Researcher: This site on a bacterial Fido domain-containing protein mixes exposed aromatic and aliphatic side chains with charged ones, across helices and loops. How does a nanobody cover the greasy parts while giving the charges partners?

The target is: MIQFPTLEEALELHQNLIQHFGGTKGIRDPGLLESALFRPQTGYYKDLAQMAAALMESLLLNHPFVDGNKRTAFFLTDIFLRMNGWKIKIEPQVGYHFIKKNLTGAEVRLPQIDKWIRKHLRRLRSETVS

The starting nanobody is: QVQLQESGGGLVQAGSSLRLACAATGSDFRIVAMGWYRQAPGKQRGMVAIIISPSEIIYADSVKGRFTISRDNAKNTVYLQMNSLKPEDTATYYCHAGARRRSSYSVRYDLYWGQGTQVTVSS

Here is the predicted structure of the unmutated complex.
Amino acid sequence: MIQFPTLEEALELHQNLIQHFGGTKGIRDPGLLESALFRPQTGYYKDLAQMAAALMESLLLNHPFVDGNKRTAFFLTDIFLRMNGWKIKIEPQVGYHFIKKNLTGAEVRLPQIDKWIRKHLRRLRSETVS
Amino acid sequence: QVQLQESGGGLVQAGSSLRLACAATGSDFRIVAMGWYRQAPGKQRGMVAIIISPSEIIYADSVKGRFTISRDNAKNTVYLQMNSLKPEDTATYYCHAGARRRSSYSVRYDLYWGQGTQVTVSS
């Protein structure tokens, strides 16, 4: 069963990112944040990578925070993948710069994000379980 | 508890139109998204259309250009206008909502379903 981030987890992540990287605190539109968080659960997306791409696209386009939306889009997407046994294998700074240069503005598209995620998607190492 | 009540199904000829409505009731919930899913006999339930936000509306490819989803937030009601109906649209149509308790940010969004309304399109 796929695990999805909660509103509390997204808000805590954003607060931590602002504290670490700087920027203005606050939520510009909490409804648009919840819309982005729910979008992967619609049943429309065929696999985990498409769900992650949908989450990232909505965060980038909806711009729910006053500041830190691009970093939040990257890190929350990676957290979503990690909750489900996967990760984005790329240095966070490189991922942020890629988003900043290539995935913002009028040209952001779900297929571009999906392709980028799949290129960097890696399985987390399995742990021994009883 | 969110309760969903569908209306507007029926038997129609191909090429006809139908309008489905679904009212959501319940207190203490934040309803994030509403939409329509359908299930034909022997098939899995599939998304038809969903409104996630005023600017995020998703349609299944098979209904684009023929179906229009809309939402009245004041009434917590979602509508599906189905034009140019085809026999392939025959299914039970289920209202769907994604919601959380208004008082808690630490819970996952839950999925809610109506009882379904039958749409039958004869050739």

Modeller: The structures and outcomes here are all computed rather than measured. Numbering runs sequentially along each chain, without an antibody scheme. Initially, binder V32, A33, Y109 and L111 surround target F38. Binder R30 and R100 form salt bridges with target E34, and binder E56 forms one with target R39.

Researcher: What does S53Y, in CDR2, do to binding?

Modeller: Predicted binding is about unaltered, so the start remains the incumbent, our best design so far. Serine grazes target L32 and S35. Tyrosine lies against target D29, G31 and L32, hydrogen-bonding to D29 and, through its backbone, S35. Binder I52 and E56 each lose a hydrogen bond, perhaps cancelling the gain.

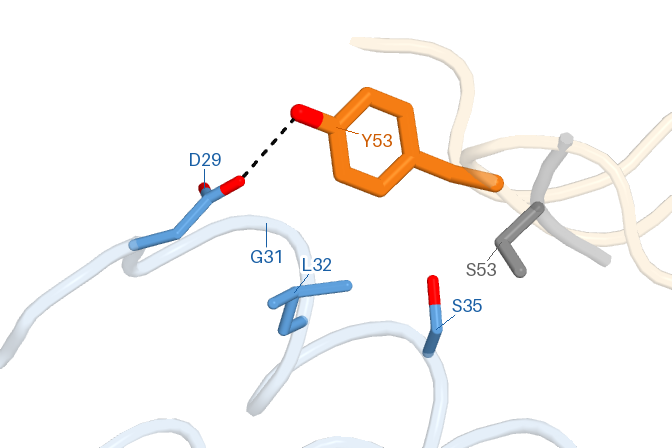
S53Y, with the old side chain gray, the new one orange, and target D29, G31, L32 and S35 blue. Only one of the repeated predictions is pictured each time, with dashes for its possible hydrogen bonds; only those that persist from model to model count as bonds in the text.

Researcher: Does G98Q, in CDR3, retain less affinity than the incumbent?

Modeller: Yes, far less is predicted. Glycine sits just against target F38, and the variant has no reliable bound arrangement. There may be no room for glutamine.

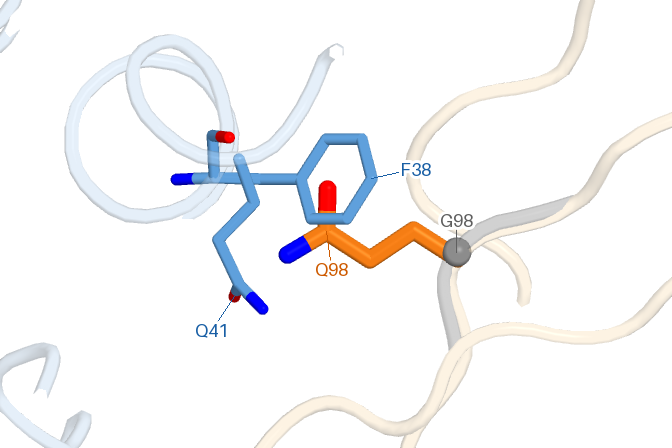
G98Q laid onto the incumbent's pose, with target F38 and Q41.

Researcher: If Y109N, also in CDR3, were built, would it beat the incumbent?

Modeller: Probably not; it is expected to fall far short. Tyrosine hydrogen-bonds to target E34 and covers E34, L37 and F38. No convincing complex emerges with asparagine, which is probably too small and polar for that patch.

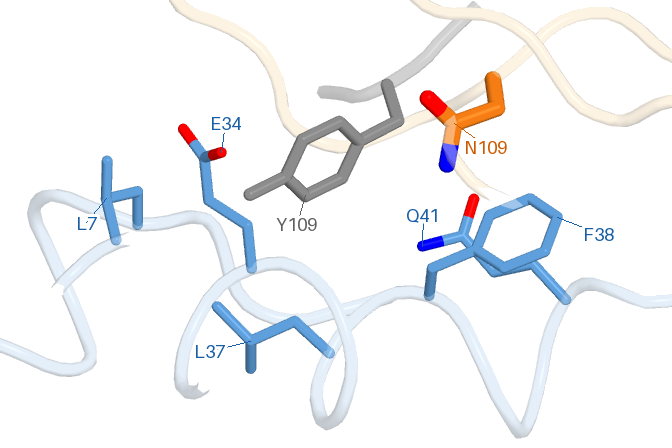
Y109N with target L7, E34, L37, F38 and Q41.

Researcher: Summarise the consequence of Y59R in CDR2.

Modeller: Essentially unaltered predicted binding, so it is not kept. Tyrosine only brushes target Y44 and arginine finds no lasting partner, suggesting little is at stake.

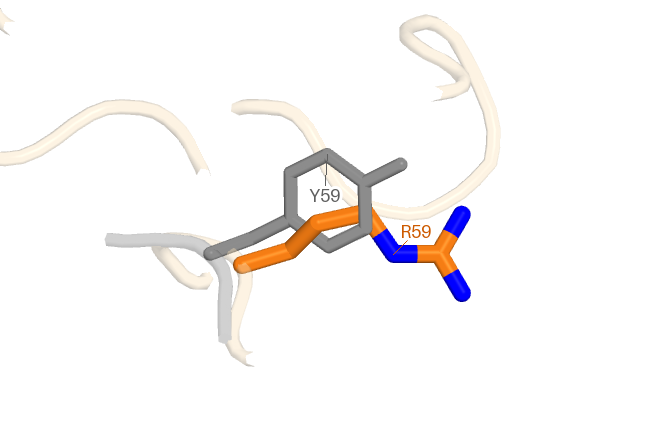
Y59R, with no target residue near enough to draw.

Researcher: Does S53Q/E56Q/Y109Q, spanning CDR2 and CDR3, hold less affinity?

Modeller: Yes, it is predicted to hold less. Binder Q53 gains a backbone hydrogen bond to target S35 as binder I52 loses its own. Binder Q56 gives up the salt bridge to target R39 and hydrogen bonds to S58 and N62. Binder Q109 still meets target F38 and bonds to Q41 and the E34 backbone, but leaves L37. Losing either the charge or the ring could explain it.

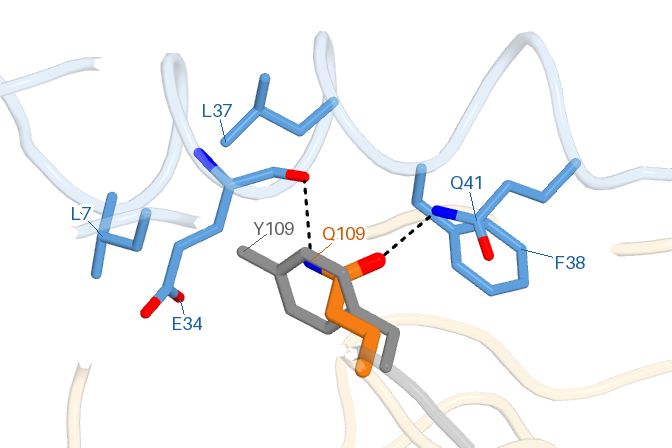
Y109Q with target L7, E34, L37, F38 and Q41.

Researcher: Would V32K, in CDR1, outdo the incumbent?

Modeller: Probably not; modelled binding is far weaker. Valine rests on target E34 and F38, while the lysine variant has no dependable placement. Despite the nearby acid, a long charged chain seems unsuited to this spot.

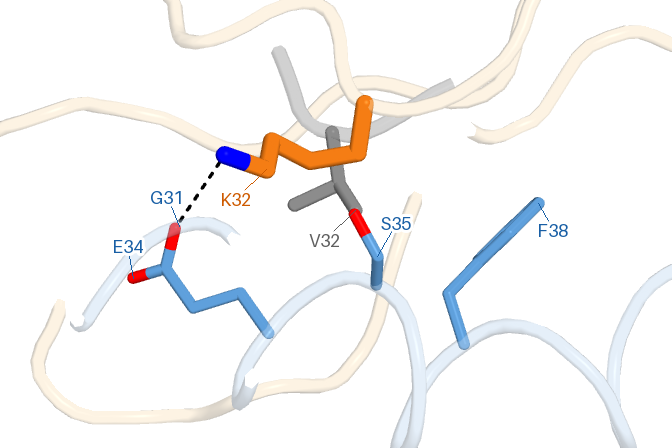
V32K with target G31, E34, S35 and F38.

Researcher: What follows from Y105I in CDR3?

Modeller: Enhanced predicted binding, making this the incumbent. Isoleucine keeps tyrosine's packing on target L7 and E8 and the backbone-to-backbone hydrogen bond with E8, but drops L11. A compact hydrophobe may fit this helix better, though the contacts alone don't explain the gain.

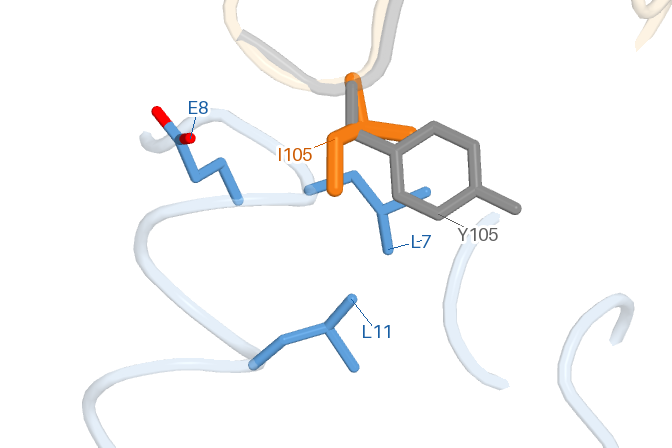
Y105I with target L7, E8 and L11.

Researcher: Does V107N, in the same loop, retain less affinity?

Modeller: Yes, much less, by prediction. Valine skims target T6, whereas asparagine makes no stable contact, and binder S106 comes off target E8. The edit may disturb the loop's shape.

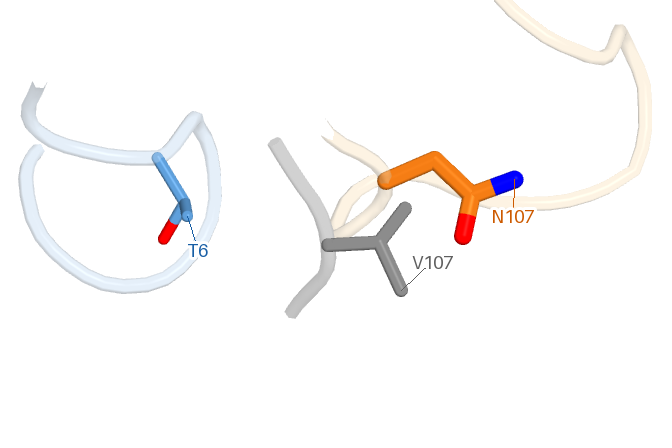
V107N with target T6.

Researcher: Assuming I50L, in CDR2, were built, would it bind better?

Modeller: Probably not; they are predicted to be even, and isoleucine stays. Both isomers sit against target T42, which apparently accepts either shape.

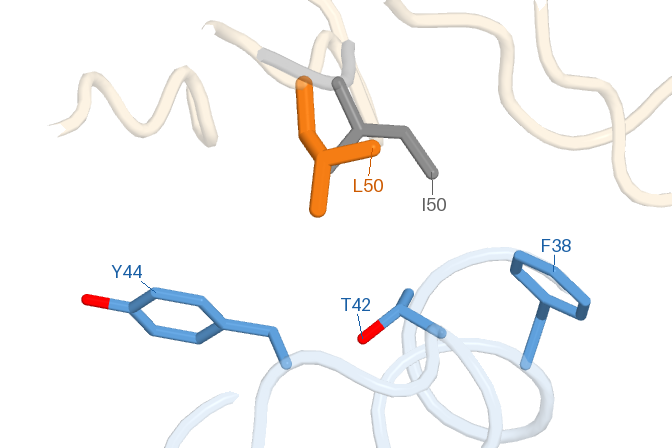
I50L with target F38, T42 and Y44.

Researcher: Sum up the effect of D110Q in CDR3.

Modeller: Computed binding is about the same, so aspartate stays. Neither residue steadily touches the target. Binder R108 gains a salt bridge to target E9, without evident benefit.

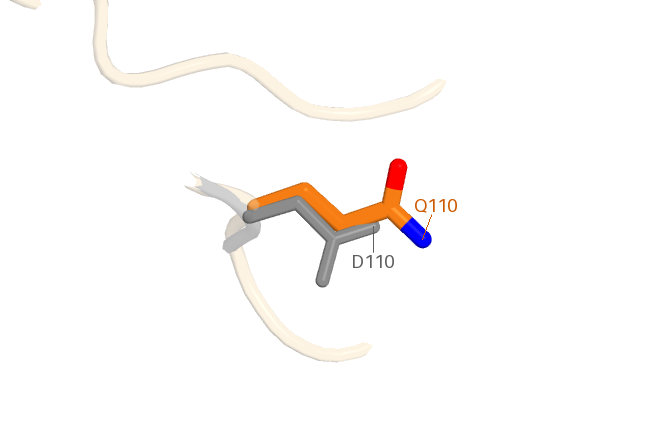
D110Q, with no target residue near enough to draw.

Researcher: Does S53F/V107T/R108W, across CDR2 and CDR3, give up affinity?

Modeller: Yes, a large loss is predicted. Binder F53 takes over I52's backbone hydrogen bond to target S35, and threonine, like valine, hardly reaches target T6. Tryptophan trades arginine's hydrogen bond to target Q3 for packing on I2, Q3 and F4 and a bond to the F4 backbone. Binder E56 loses target S58. The added contacts don't rescue the variant, and no single edit can be blamed.

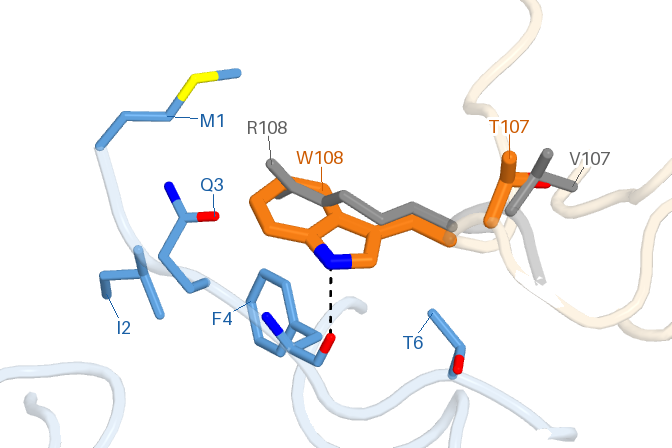
V107T/R108W with target M1, I2, Q3, F4 and T6.

Researcher: Would L111K, in CDR3, beat the incumbent?

Modeller: Probably not; expect a tie, so leucine stays. Lysine leaves target F38 to lie along Q41 and hydrogen-bond to its backbone, plausibly an even trade.

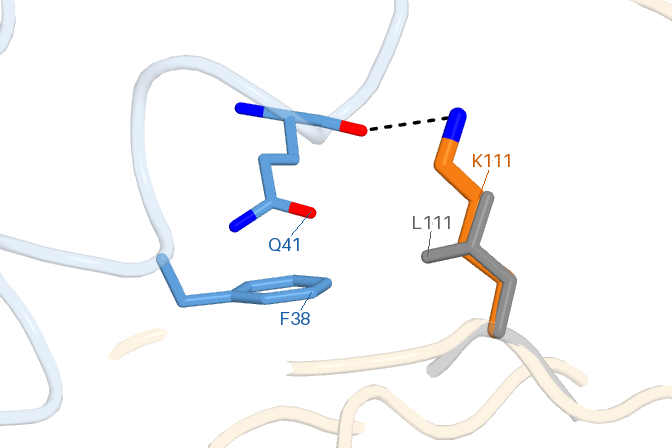
L111K with target F38 and Q41.

Researcher: How does I105N, in CDR3, affect binding?

Modeller: Predicted binding is greatly reduced. Isoleucine rests on target L7 and E8, but asparagine yields no trustworthy pose. Since tyrosine also serves here, nonpolar surface seems to be the requirement.

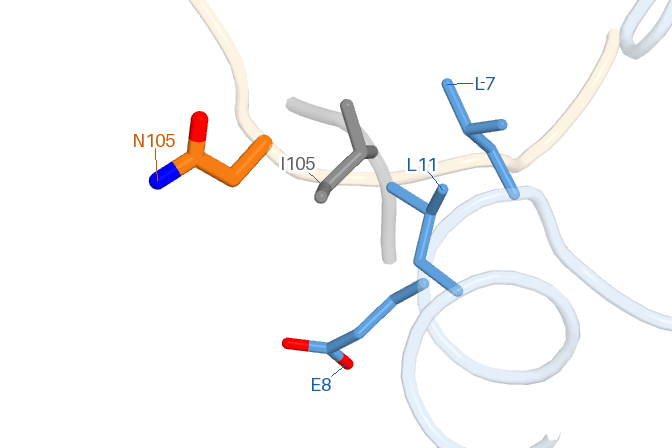
I105N laid onto the incumbent's pose, with target L7, E8 and L11.

Researcher: Does L111H retain less affinity than the incumbent?

Modeller: No, it is predicted to hold more, and becomes the incumbent. Histidine keeps leucine's contact with target F38 while adding packing on Q41 and a hydrogen bond to its backbone. Its polar ring seems to combine what leucine and lysine offer separately. Elsewhere, binder Y37 packs against target T42, binder H96 meets target F38, and binder D61 bonds to target Y44.

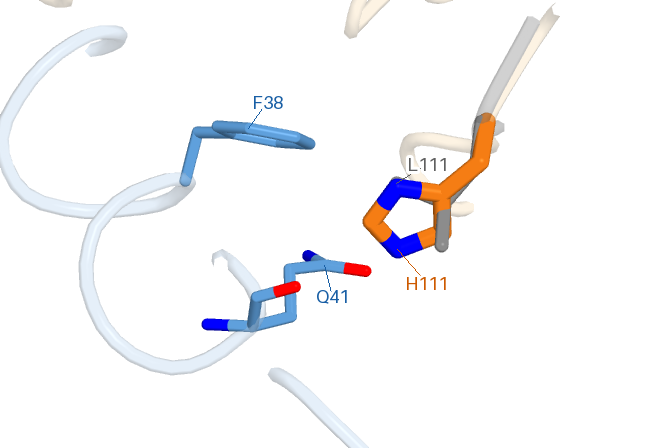
L111H with target F38 and Q41.

Researcher: If I52L/S53I/V107A, in CDR2 and CDR3, were built, would it bind better?

Modeller: Most likely, yes; the prediction makes it the incumbent. Binder I52 touches target S35, R39 and T42, whereas leucine lies against F38 and R39. Binder I53 goes beyond serine's light touch, packing on target G31 and supplying the backbone hydrogen bond to S35. Alanine, like valine, only grazes target T6. Binder P54 gains target L32, and binder H111 shifts its hydrogen bond to the side chain of target Q41, while binder E56 loses target S58. CDR2 may sit better on the helix, but the credit can't be divided.

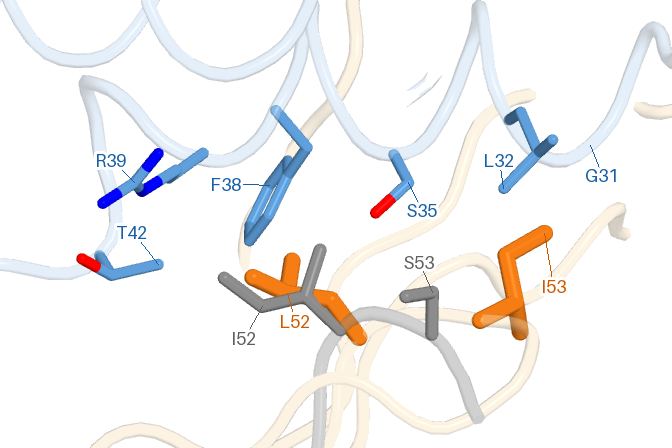
I52L/S53I with target G31, L32, S35, F38, R39 and T42.

Researcher: Summarise the consequence of L52V in CDR2.

Modeller: Reduced predicted binding, so leucine stays. Valine touches target S35 instead of F38 and R39, probably lacking the reach. Binder I53 also loses its packing on target G31, and binder Y37 its packing on target T42.

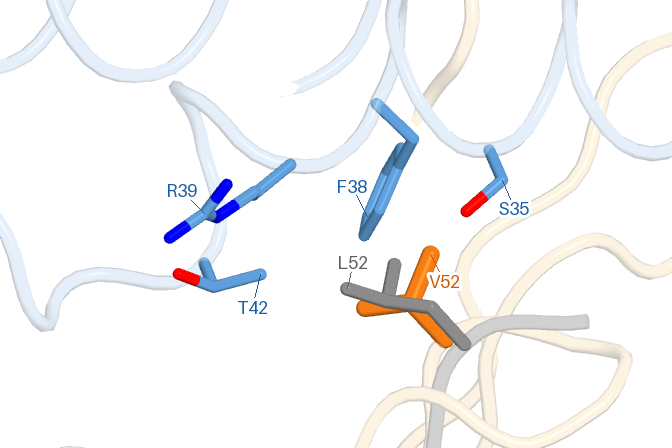
L52V with target S35, F38, R39 and T42.

Researcher: Which design is best overall?

Modeller: The one carrying I52L/S53I/Y105I/V107A/L111H. Its interface is confidently modelled, and it is predicted to bind far better than the start.

Its sequence is: QVQLQESGGGLVQAGSSLRLACAATGSDFRIVAMGWYRQAPGKQRGMVAIILIPSEIIYADSVKGRFTISRDNAKNTVYLQMNSLKPEDTATYYCHAGARRRSSISARYDHYWGQGTQVTVSS

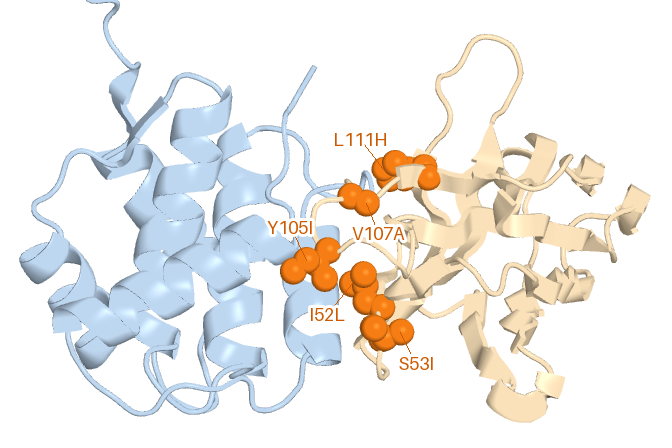
The final complex, target pale blue and binder pale orange, with side chains that differ from the start as orange spheres.

Researcher: What does this target want from a binder?

Modeller: The predictions favor enclosing target F38 with hydrophobic side chains and rings: binder V32, A33, L52, H96, Y109 and H111. The last two also supply hydrogen bonds, to target E34 and Q41 respectively. Around that core, the favored design pairs binder R30 and R100 with target E34, and binder E56 with target R39. Binder Y37, M47, I50 and I58 cover the target loop at T42 and Y44, while a compact hydrophobe at binder position 105 suits target L7 and E8.

In the binder, the predictions argue against lysine at 32, glutamine in place of G98, shortening L52 to valine, and asparagine at 105, 107 or 109. They favor adding a hydrogen bond while keeping the existing packing, as histidine does at 111.